Q: Which surface of the target does this antibody Fv cover?

A: A patch of loops and neighbouring strands on an S24 family peptidase from an Alphaproteobacteria bacterium. The heavy chain (HC) meets aromatic and charged side chains, while the light chain (LC) lies along the N-terminus and a polar loop. All structures and effects on binding here are computed, not measured.

Q: These are the sequences, numbered sequentially along each chain rather than by an antibody scheme.

Target: MTGTEPIPVRSAARGGGDQEMFLEDGPIGYTPRPSNLNGVRGAYAIYMIGDSMEPRYQQGWLLHVNPFKPAIRGRDVVVYKKDKAALIKQFVGWERDALVLRQLNPARELKIPREEVAEVHLVVGVDQEG

Starting binder: VH: QVQLKQSGPGLVAPSQSLSITCTVSGFSGTLYGYSWVRQPPGKGLEWLGVIIGEVSKLYNSALKSRLTISKDNSKSQVFLKMNSLQSEDTARYYCASSDKENQVMQYWGQGTSVTVSA VL: DVLMTQSPLSLPVSLGDQASISCRSSQSLVDHDGDNLLEWYLQKPGQSPKLLIYKASNRASGVPNRFSGSGSGTDFTLKISRVEAEDLGVYYCFQSFGDVGTFGGGTKLEIK

Backbone model:
Amino acid sequence: MTGTEPIPVRSAARGGGDQEMFLEDGPIGYTPRPSNLNGVRGAYAIYMIGDSMEPRYQQGWLLHVNPFKPAIRGRDVVVYKKDKAALIKQFVGWERDALVLRQLNPARELKIPREEVAEVHLVVGVDQEG
Amino acid sequence: QVQLKQSGPGLVAPSQSLSITCTVSGFSGTLYGYSWVRQPPGKGLEWLGVIIGEVSKLYNSALKSRLTISKDNSKSQVFLKMNSLQSEDTARYYCASSDKENQVMQYWGQGTSVTVSA
Amino acid sequence: DVLMTQSPLSLPVSLGDQASISCRSSQSLVDHDGDNLLEWYLQKPGQSPKLLIYKASNRASGVPNRFSGSGSGTDFTLKISRVEAEDLGVYYCFQSFGDVGTFGGGTKLEIK
Repeated sequence: MTGTEPIPVRSAARGGGDQEMFLEDGPIGYTPRPSNLNGVRGAYAIYMIGDSMEPRYQQGWLLHVNPFKPAIRGRDVVVYKKDKAALIKQFVGWERDALVLRQLNPARELKIPREEVAEVHLVVGVDQEG
Repeated sequence: QVQLKQSGPGLVAPSQSLSITCTVSGFSGTLYGYSWVRQPPGKGLEWLGVIIGEVSKLYNSALKSRLTISKDNSKSQVFLKMNSLQSEDTARYYCASSDKENQVMQYWGQGTSVTVSA
Repeated sequence: DVLMTQSPLSLPVSLGDQASISCRSSQSLVDHDGDNLLEWYLQKPGQSPKLLIYKASNRASGVPNRFSGSGSGTDFTLKISRVEAEDLGVYYCFQSFGDVGTFGGGTKLEIK
């Protein structure tokens, strides 16, 4: 049994009234591992918080995350900042000094200074039933 | 060239806790995974666990209730804590790390010899 | 947990011989991309383990080409085409497919 084991479900709390969230300690549960995450150690799922990615993701939908695949233009990512804040947005690309993201609701472009970015993880699926 | 230097106590009393620090230097990329492996005297290697990026920790099934792996990115340090040590926990403890492209134990520390005895 | 079984336990050879070490897993190690998540490590006496092979067949940087890995699914082999004195030590296979990684029991390469 392994590499096909359920993946942990992570929960986050909204922080400070902005579009940022903070992961809570430890998983709140486990969900069946999708086959495109077989053998991905450290794969996880996370609930969509807020409405910034509507209509693509509704609040409470469960996103599947591969922390090892590179970000791809037009695909969605979970961005972790060095101060532990996290965001779920569409990846646009890198500029010289910034990570460029897009949210869908309201539609707008976001830029995060490159030096503030810790990790960028690729969203590889969604489970509407959570 | 990536170097992992380990520090920690060499002798631990039974039922006490072990803390080992692994300090990383010499890398220009992103090290992503940090694993711990131990080896009892005269025996084989035993994987203990890994911390992956900012969100994932995985542990040896038999030992998970006694293990904690953590890190401090600002100091480039990774920590192993193990509780309730017994004589069977006598071993050499290694840290190892990987970059994001190669998710294998590519870089190894020198190991920390830990003896559990009264 | 994935059980990793190595054979032989001890492998005495003469310098210049070929050596072959077997590793079998209790389940397939093929990931979602079709890669075999099987590694080989060498631990020389008194030293830390050193990565030799990853993804079953890729040599790590600095590893001589006399080392080769092969196999897929559950059956894997490490070969040394011409054993040198510096190759002495214990060879371990390791699976990184499962959330809980596991080593094989080790194969001691000894020069006669």

Each trial alters the parent, the best design so far. The first pairs HC p.Glu54Pro with LC p.His32Tyr. HC Glu54, in CDR-H2, makes a backbone hydrogen bond to target Glu119 despite their like charges. LC His32, in CDR-L1, touches target Asn36 and Lys69 and bonds to the Asn38 backbone. Does the predicted grip weaken or strengthen?

A: Neither; it is essentially unchanged, so the parent stays. Pro54 rests against target Tyr80 and Glu119 without the hydrogen bond. Tyr32 keeps the backbone pairing with Asn38, reaches Val40 and bonds to Asn66. Gains and losses may cancel.

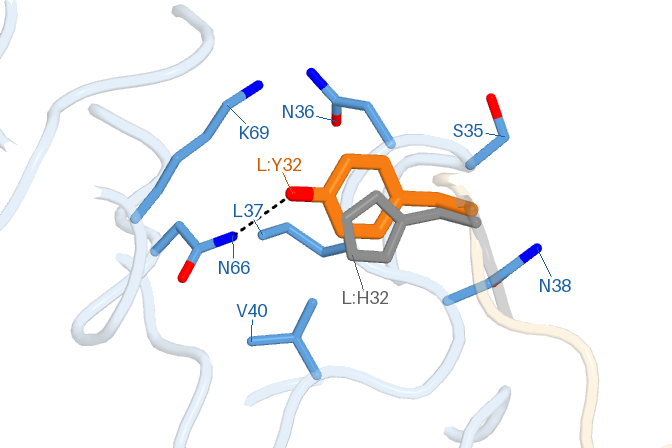
LC p.His32Tyr near target Asn36, Asn38, Val40 and Asn66, with the old side chain gray, the new one orange and target residues blue. The close-ups each come from a single predicted structure, whose polar contacts are dashed; some don't hold up in repeat predictions, and the text doesn't count them.

Q: Next come HC p.Val55Ile and p.Lys57Arg. Val55 sits against target Leu23, Tyr44 and Tyr80, its backbone bonded to Arg10; Lys57 has no lasting contact. Is predicted binding up, down or flat?

A: Flat, and neither is kept. Ile55 holds the same partners and adds target His121, while Arg57 stays unengaged. The extra bulk seems to fit without helping.

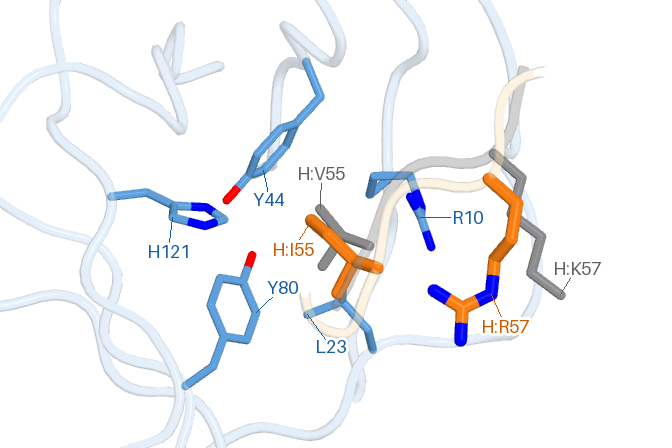
HC p.Val55Ile and p.Lys57Arg with target Arg10, Leu23, Tyr44, Tyr80 and His121.

Q: Imagine only HC p.Leu58Phe, at a CDR-H2 residue that leans on target Arg41. How does the predicted affinity compare?

A: It is lower than the parent's, so leucine stays. Phe58 touches both Arg41 and Gly42, so lost contact is no explanation. Perhaps a rigid ring fits here less comfortably.

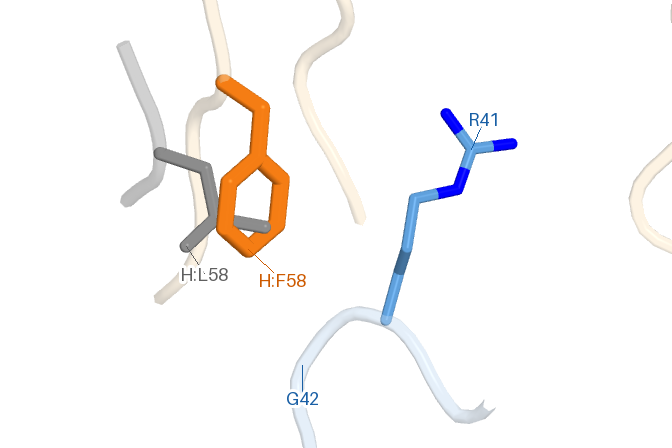
HC p.Leu58Phe beside target Arg41 and Gly42.

Q: HC p.Val55Gly removes the side chain that meets target Leu23, Tyr44 and Tyr80. Is the predicted binder stronger or weaker?

A: Neither; it is about equivalent, and Val55 stays. Gly55 makes no lasting contact, and HC Val50 replaces HC Ile52 against target Arg41. Valine's packing appears dispensable.

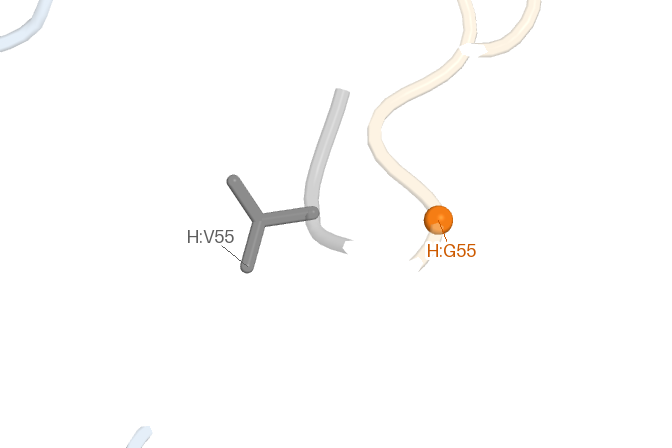
HC p.Val55Gly, with the old binder laid onto the new pose and no target residue close enough to draw.

Q: HC Gly53 grazes target Glu119, and HC Gln103, in CDR-H3, lies against target Phe68. Characterise the outcome of HC p.Gly53Glu with p.Gln103Asn.

A: Predicted binding is impaired, and both are dropped. Asn103 still meets Phe68. Glu53 brings another negative charge against Glu119, and HC Glu54 trades its hold there for a salt bridge with target Lys84. Repulsion is plausible, though neither mutation is tried alone.

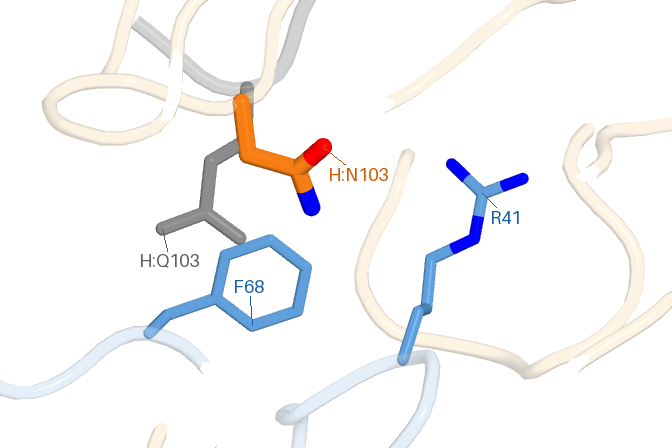
HC p.Gln103Asn near target Arg41 and Phe68.

Q: LC Asp99, in CDR-L3, forms a salt bridge with target Arg33 but lies near the like-charged Glu5. Does LC p.Asp99Tyr loosen or tighten the grip?

A: It loosens the predicted grip, so aspartate stays. Tyr99 settles against target Pro8, and HC Lys100 loses target Phe68. The ring apparently cannot make up for the lost salt bridge.

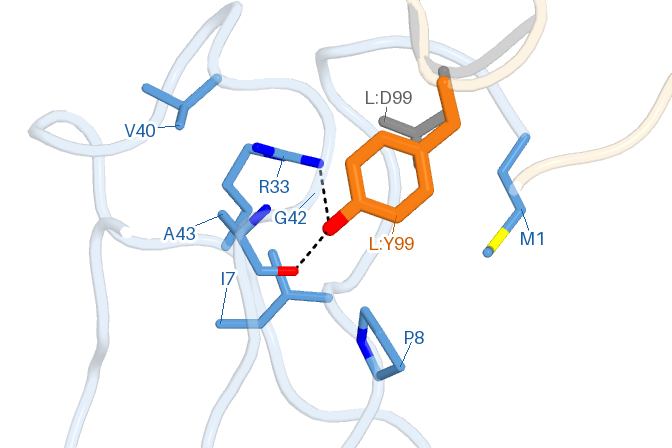
LC p.Asp99Tyr with target Pro8, Arg33, Val40 and Gly42.

Q: HC p.Val55Pro puts a ring where valine meets target Leu23, Tyr44 and Tyr80. Up, down or flat?

A: Flat in the prediction, leaving the parent in place. Pro55 keeps those partners and the backbone bond to Arg10, and adds His121, while HC Tyr32 loses its bond to target Glu119. Position 55 seems tolerant of shape.

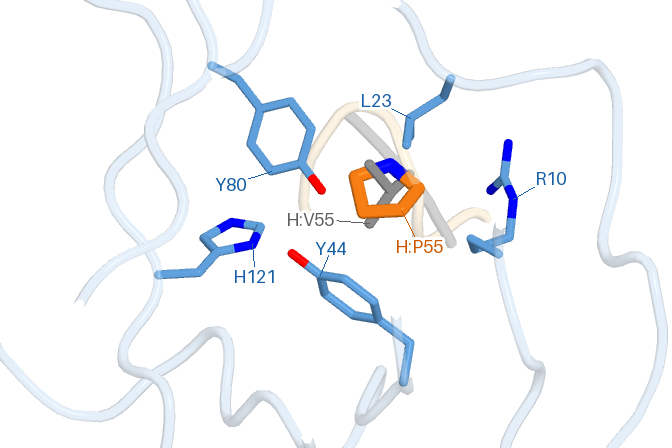
HC p.Val55Pro among target Arg10, Leu23, Tyr44, Tyr80 and His121.

Q: Suppose HC p.Glu101Lys joins LC p.Gly98Ser. HC Glu101 has no lasting contact, and the LC Gly98 backbone bonds to target Arg41. How does affinity compare?

A: Predicted affinity is higher, and this becomes the parent. Ser98 gives up the Arg41 bond here but touches target Thr2 and hydrogen-bonds to Glu5, a natural partner for a hydroxyl. Lys101 stays unengaged, yet its charge reversal could act at a distance, so the credit cannot be divided.

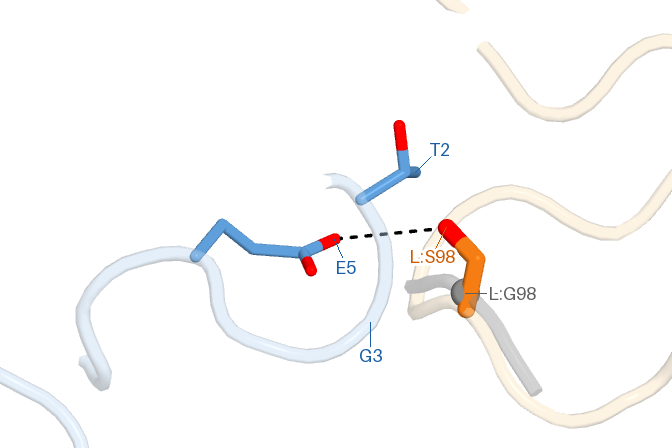
LC p.Gly98Ser beside target Thr2, Gly3 and Glu5.

Q: LC Leu37 rests on target Gly39, and LC Ser98 holds Thr2 and Glu5. Do LC p.Leu37Val and p.Ser98Lys make a stronger or weaker binder?

A: A much weaker one in the prediction, so both are discarded. Val37 loses Gly39. Lys98 lies against Glu5 without a hydrogen bond or salt bridge, and LC Phe97 loses target Thr2 and Gly3. Valine may be too short, lysine too long, or both.

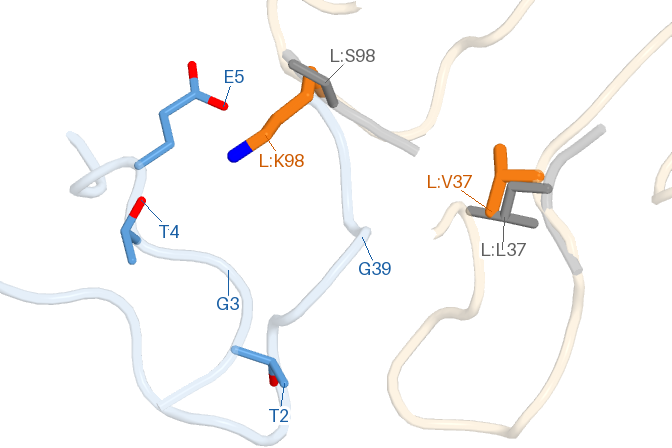
LC p.Ser98Lys and p.Leu37Val with target Thr2, Gly3, Glu5 and Gly39.

Q: In this parent, HC Glu54 touches and bonds to target Glu119 and forms a salt bridge with Lys84. What is the outcome of HC p.Glu54Asp?

A: Predicted binding is about unchanged, and glutamate stays. The shorter Asp54 keeps the backbone bond but loses the packing and the salt bridge, suggesting that neither is essential.

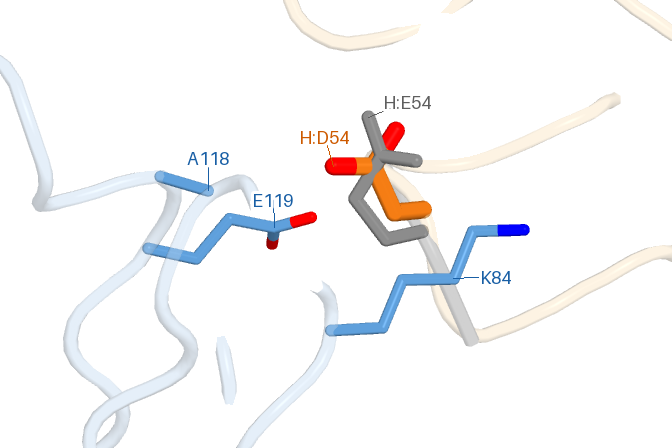
HC p.Glu54Asp near target Lys84, Ala118 and Glu119.

Q: Now take HC p.Val55Asp with LC p.Leu37Tyr. Val55 meets target Leu23, Tyr44 and Tyr80, and Leu37 meets Gly39. What happens to the grip?

A: The predicted grip weakens sharply, and neither is kept. Asp55 leaves that patch for a salt bridge with target Arg10. Tyr37 still touches Gly39, but LC His32 loses its backbone pairing with target Asn38. Since glycine is tolerated at 55, lost packing alone is an unlikely cause; the new charge or the bulk at 37 may be responsible.

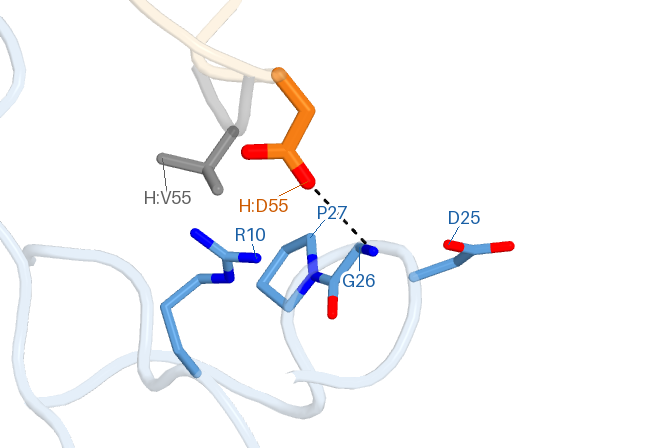
HC p.Val55Asp with target Arg10, Asp25, Gly26 and Pro27, the old binder laid onto the new pose.

Q: HC Ile52 touches target Arg41 and Phe68, while LC His32 touches Asn36 and bonds to the Asn38 backbone. With HC p.Ile52Leu and LC p.His32Tyr, is binding up, down or flat?

A: Predicted binding is up, and both carry forward. Leu52 keeps the same partners. Tyr32 retains the backbone pairing and spreads onto target Val40 and Lys69, while LC Asp99 gains a bond to the Gly42 backbone. The larger ring may cover this loop better, but it brings no gain alongside Pro54 in the first trial, so it cannot take sole credit.

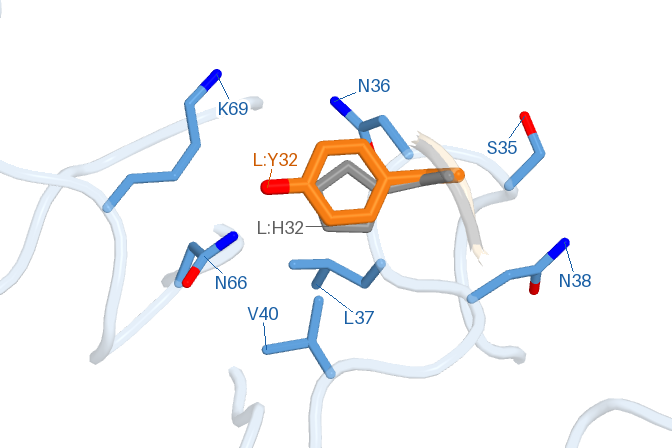
LC p.His32Tyr with target Asn36, Asn38, Val40 and Lys69.

Q: Picture HC p.Leu52Val with LC p.Asp31Tyr. Leu52 contacts target Arg41 and Phe68, and Asp31 only brushes Asn38 and Gly39. How does affinity compare?

A: Predicted affinity is far lower, and the parent stays. The complex has no reliable modelled arrangement, so contacts cannot explain the drop or assign it to either mutation.

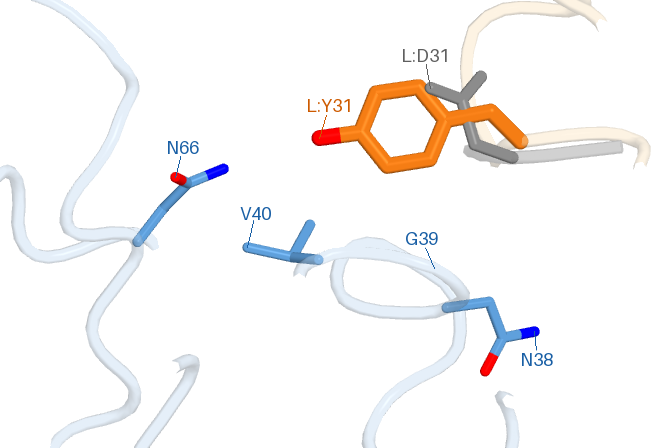
LC p.Asp31Tyr with target Asn38, Gly39, Val40 and Asn66.

Q: HC Ser56, in CDR-H2, now just skims target Gly42. Is HC p.Ser56Ile a stronger or weaker binder?

A: A stronger one in the prediction, and it becomes the parent. Ile56 nestles against target Tyr44 and His121, although HC Val55 loses its bond to Arg10 and HC Leu52 leaves Arg41. The gain belongs to this single mutation, probably because a branched hydrophobic side chain covers rings that serine misses.

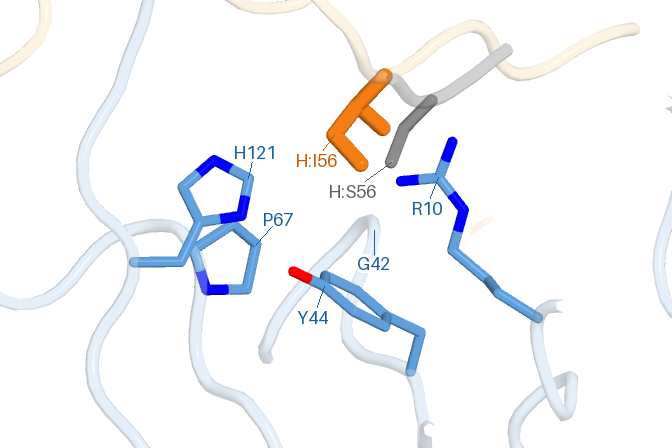
HC p.Ser56Ile with target Gly42, Tyr44 and His121.

Q: LC Ser96, in CDR-L3, makes only glancing contact with target Gly39 and Arg41. Characterise the outcome of LC p.Ser96Asn.

A: Predicted binding is essentially unchanged, so serine stays. Asn96 touches and hydrogen-bonds to Arg41, but LC Asp99 loses its backbone bond to that residue. It looks like an even exchange.

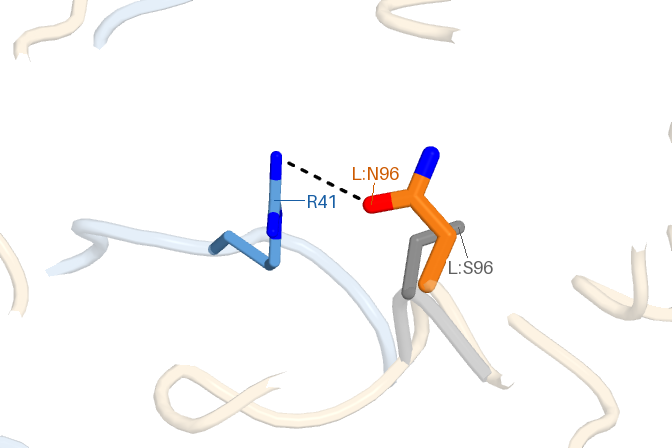
LC p.Ser96Asn beside target Arg41.

Q: LC Tyr32 covers target Asn36 and Val40 and pairs with the Asn38 backbone, while LC Ser96 grazes Gly39 and Arg41. Do LC p.Tyr32Asn and p.Ser96Gln weaken or strengthen the grip?

A: They weaken the predicted grip, and both are dropped. Asn32 trades tyrosine's contacts for a bond to the target Ser35 backbone. Target Arg41 engages LC Gln96, LC Glu39 and HC Gln103, but loses its backbone bonds from LC Ser98 and Asp99. Either the missing ring or this rearrangement could be the cost.

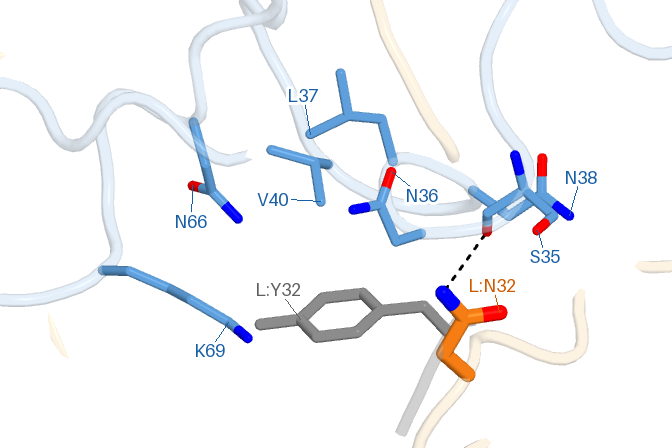
LC p.Tyr32Asn with target Ser35, Asn36, Asn38 and Val40.

Q: Which design comes out best overall?

A: The one carrying HC p.Ile52Leu, p.Ser56Ile and p.Glu101Lys with LC p.His32Tyr and p.Gly98Ser. It is predicted to bind far better than the start, with a confidently modelled interface.

Final design: VH: QVQLKQSGPGLVAPSQSLSITCTVSGFSGTLYGYSWVRQPPGKGLEWLGVILGEVIKLYNSALKSRLTISKDNSKSQVFLKMNSLQSEDTARYYCASSDKKNQVMQYWGQGTSVTVSA VL: DVLMTQSPLSLPVSLGDQASISCRSSQSLVDYDGDNLLEWYLQKPGQSPKLLIYKASNRASGVPNRFSGSGSGTDFTLKISRVEAEDLGVYYCFQSFSDVGTFGGGTKLEIK

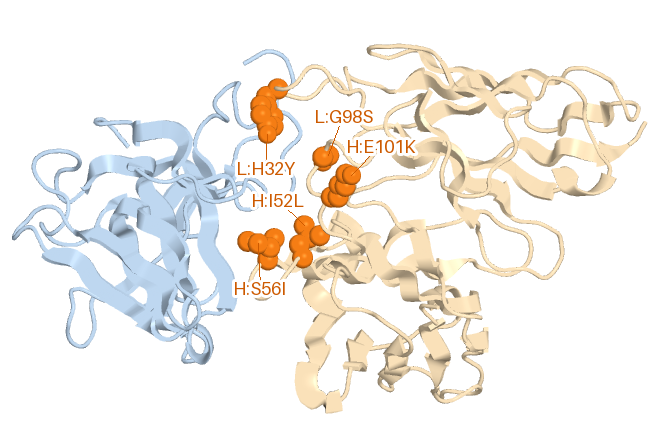
The whole final complex, with the target pale blue, the binder pale orange and side chains that differ from the start as orange spheres.

Q: What does this target want from a binder?

A: On the HC, the predictions most clearly favor hydrophobic isoleucine at 56, against target Tyr44 and His121. They prefer leucine to phenylalanine at 58, by Arg41 and Gly42, and the best design rests Lys100 and Gln103 on target Phe68. HC 54 and 55 touch the target but tolerate several substitutions.

On the LC, they favor aspartate over tyrosine at 99, which in the best design bonds to target Glu5, Arg41 and Gly42. With less certainty, because the mutations come in pairs, they favor a small hydroxyl at 98 for Glu5, an aromatic ring at 32 over Asn36 and Val40, and leucine at 37 against Gly39.

Also on paired evidence, they disfavor new acids at HC 53 or 55, lysine at LC 98, and valine at HC 52 combined with tyrosine at LC 31. Simply adding contacts around target Arg41 brings no predicted gain.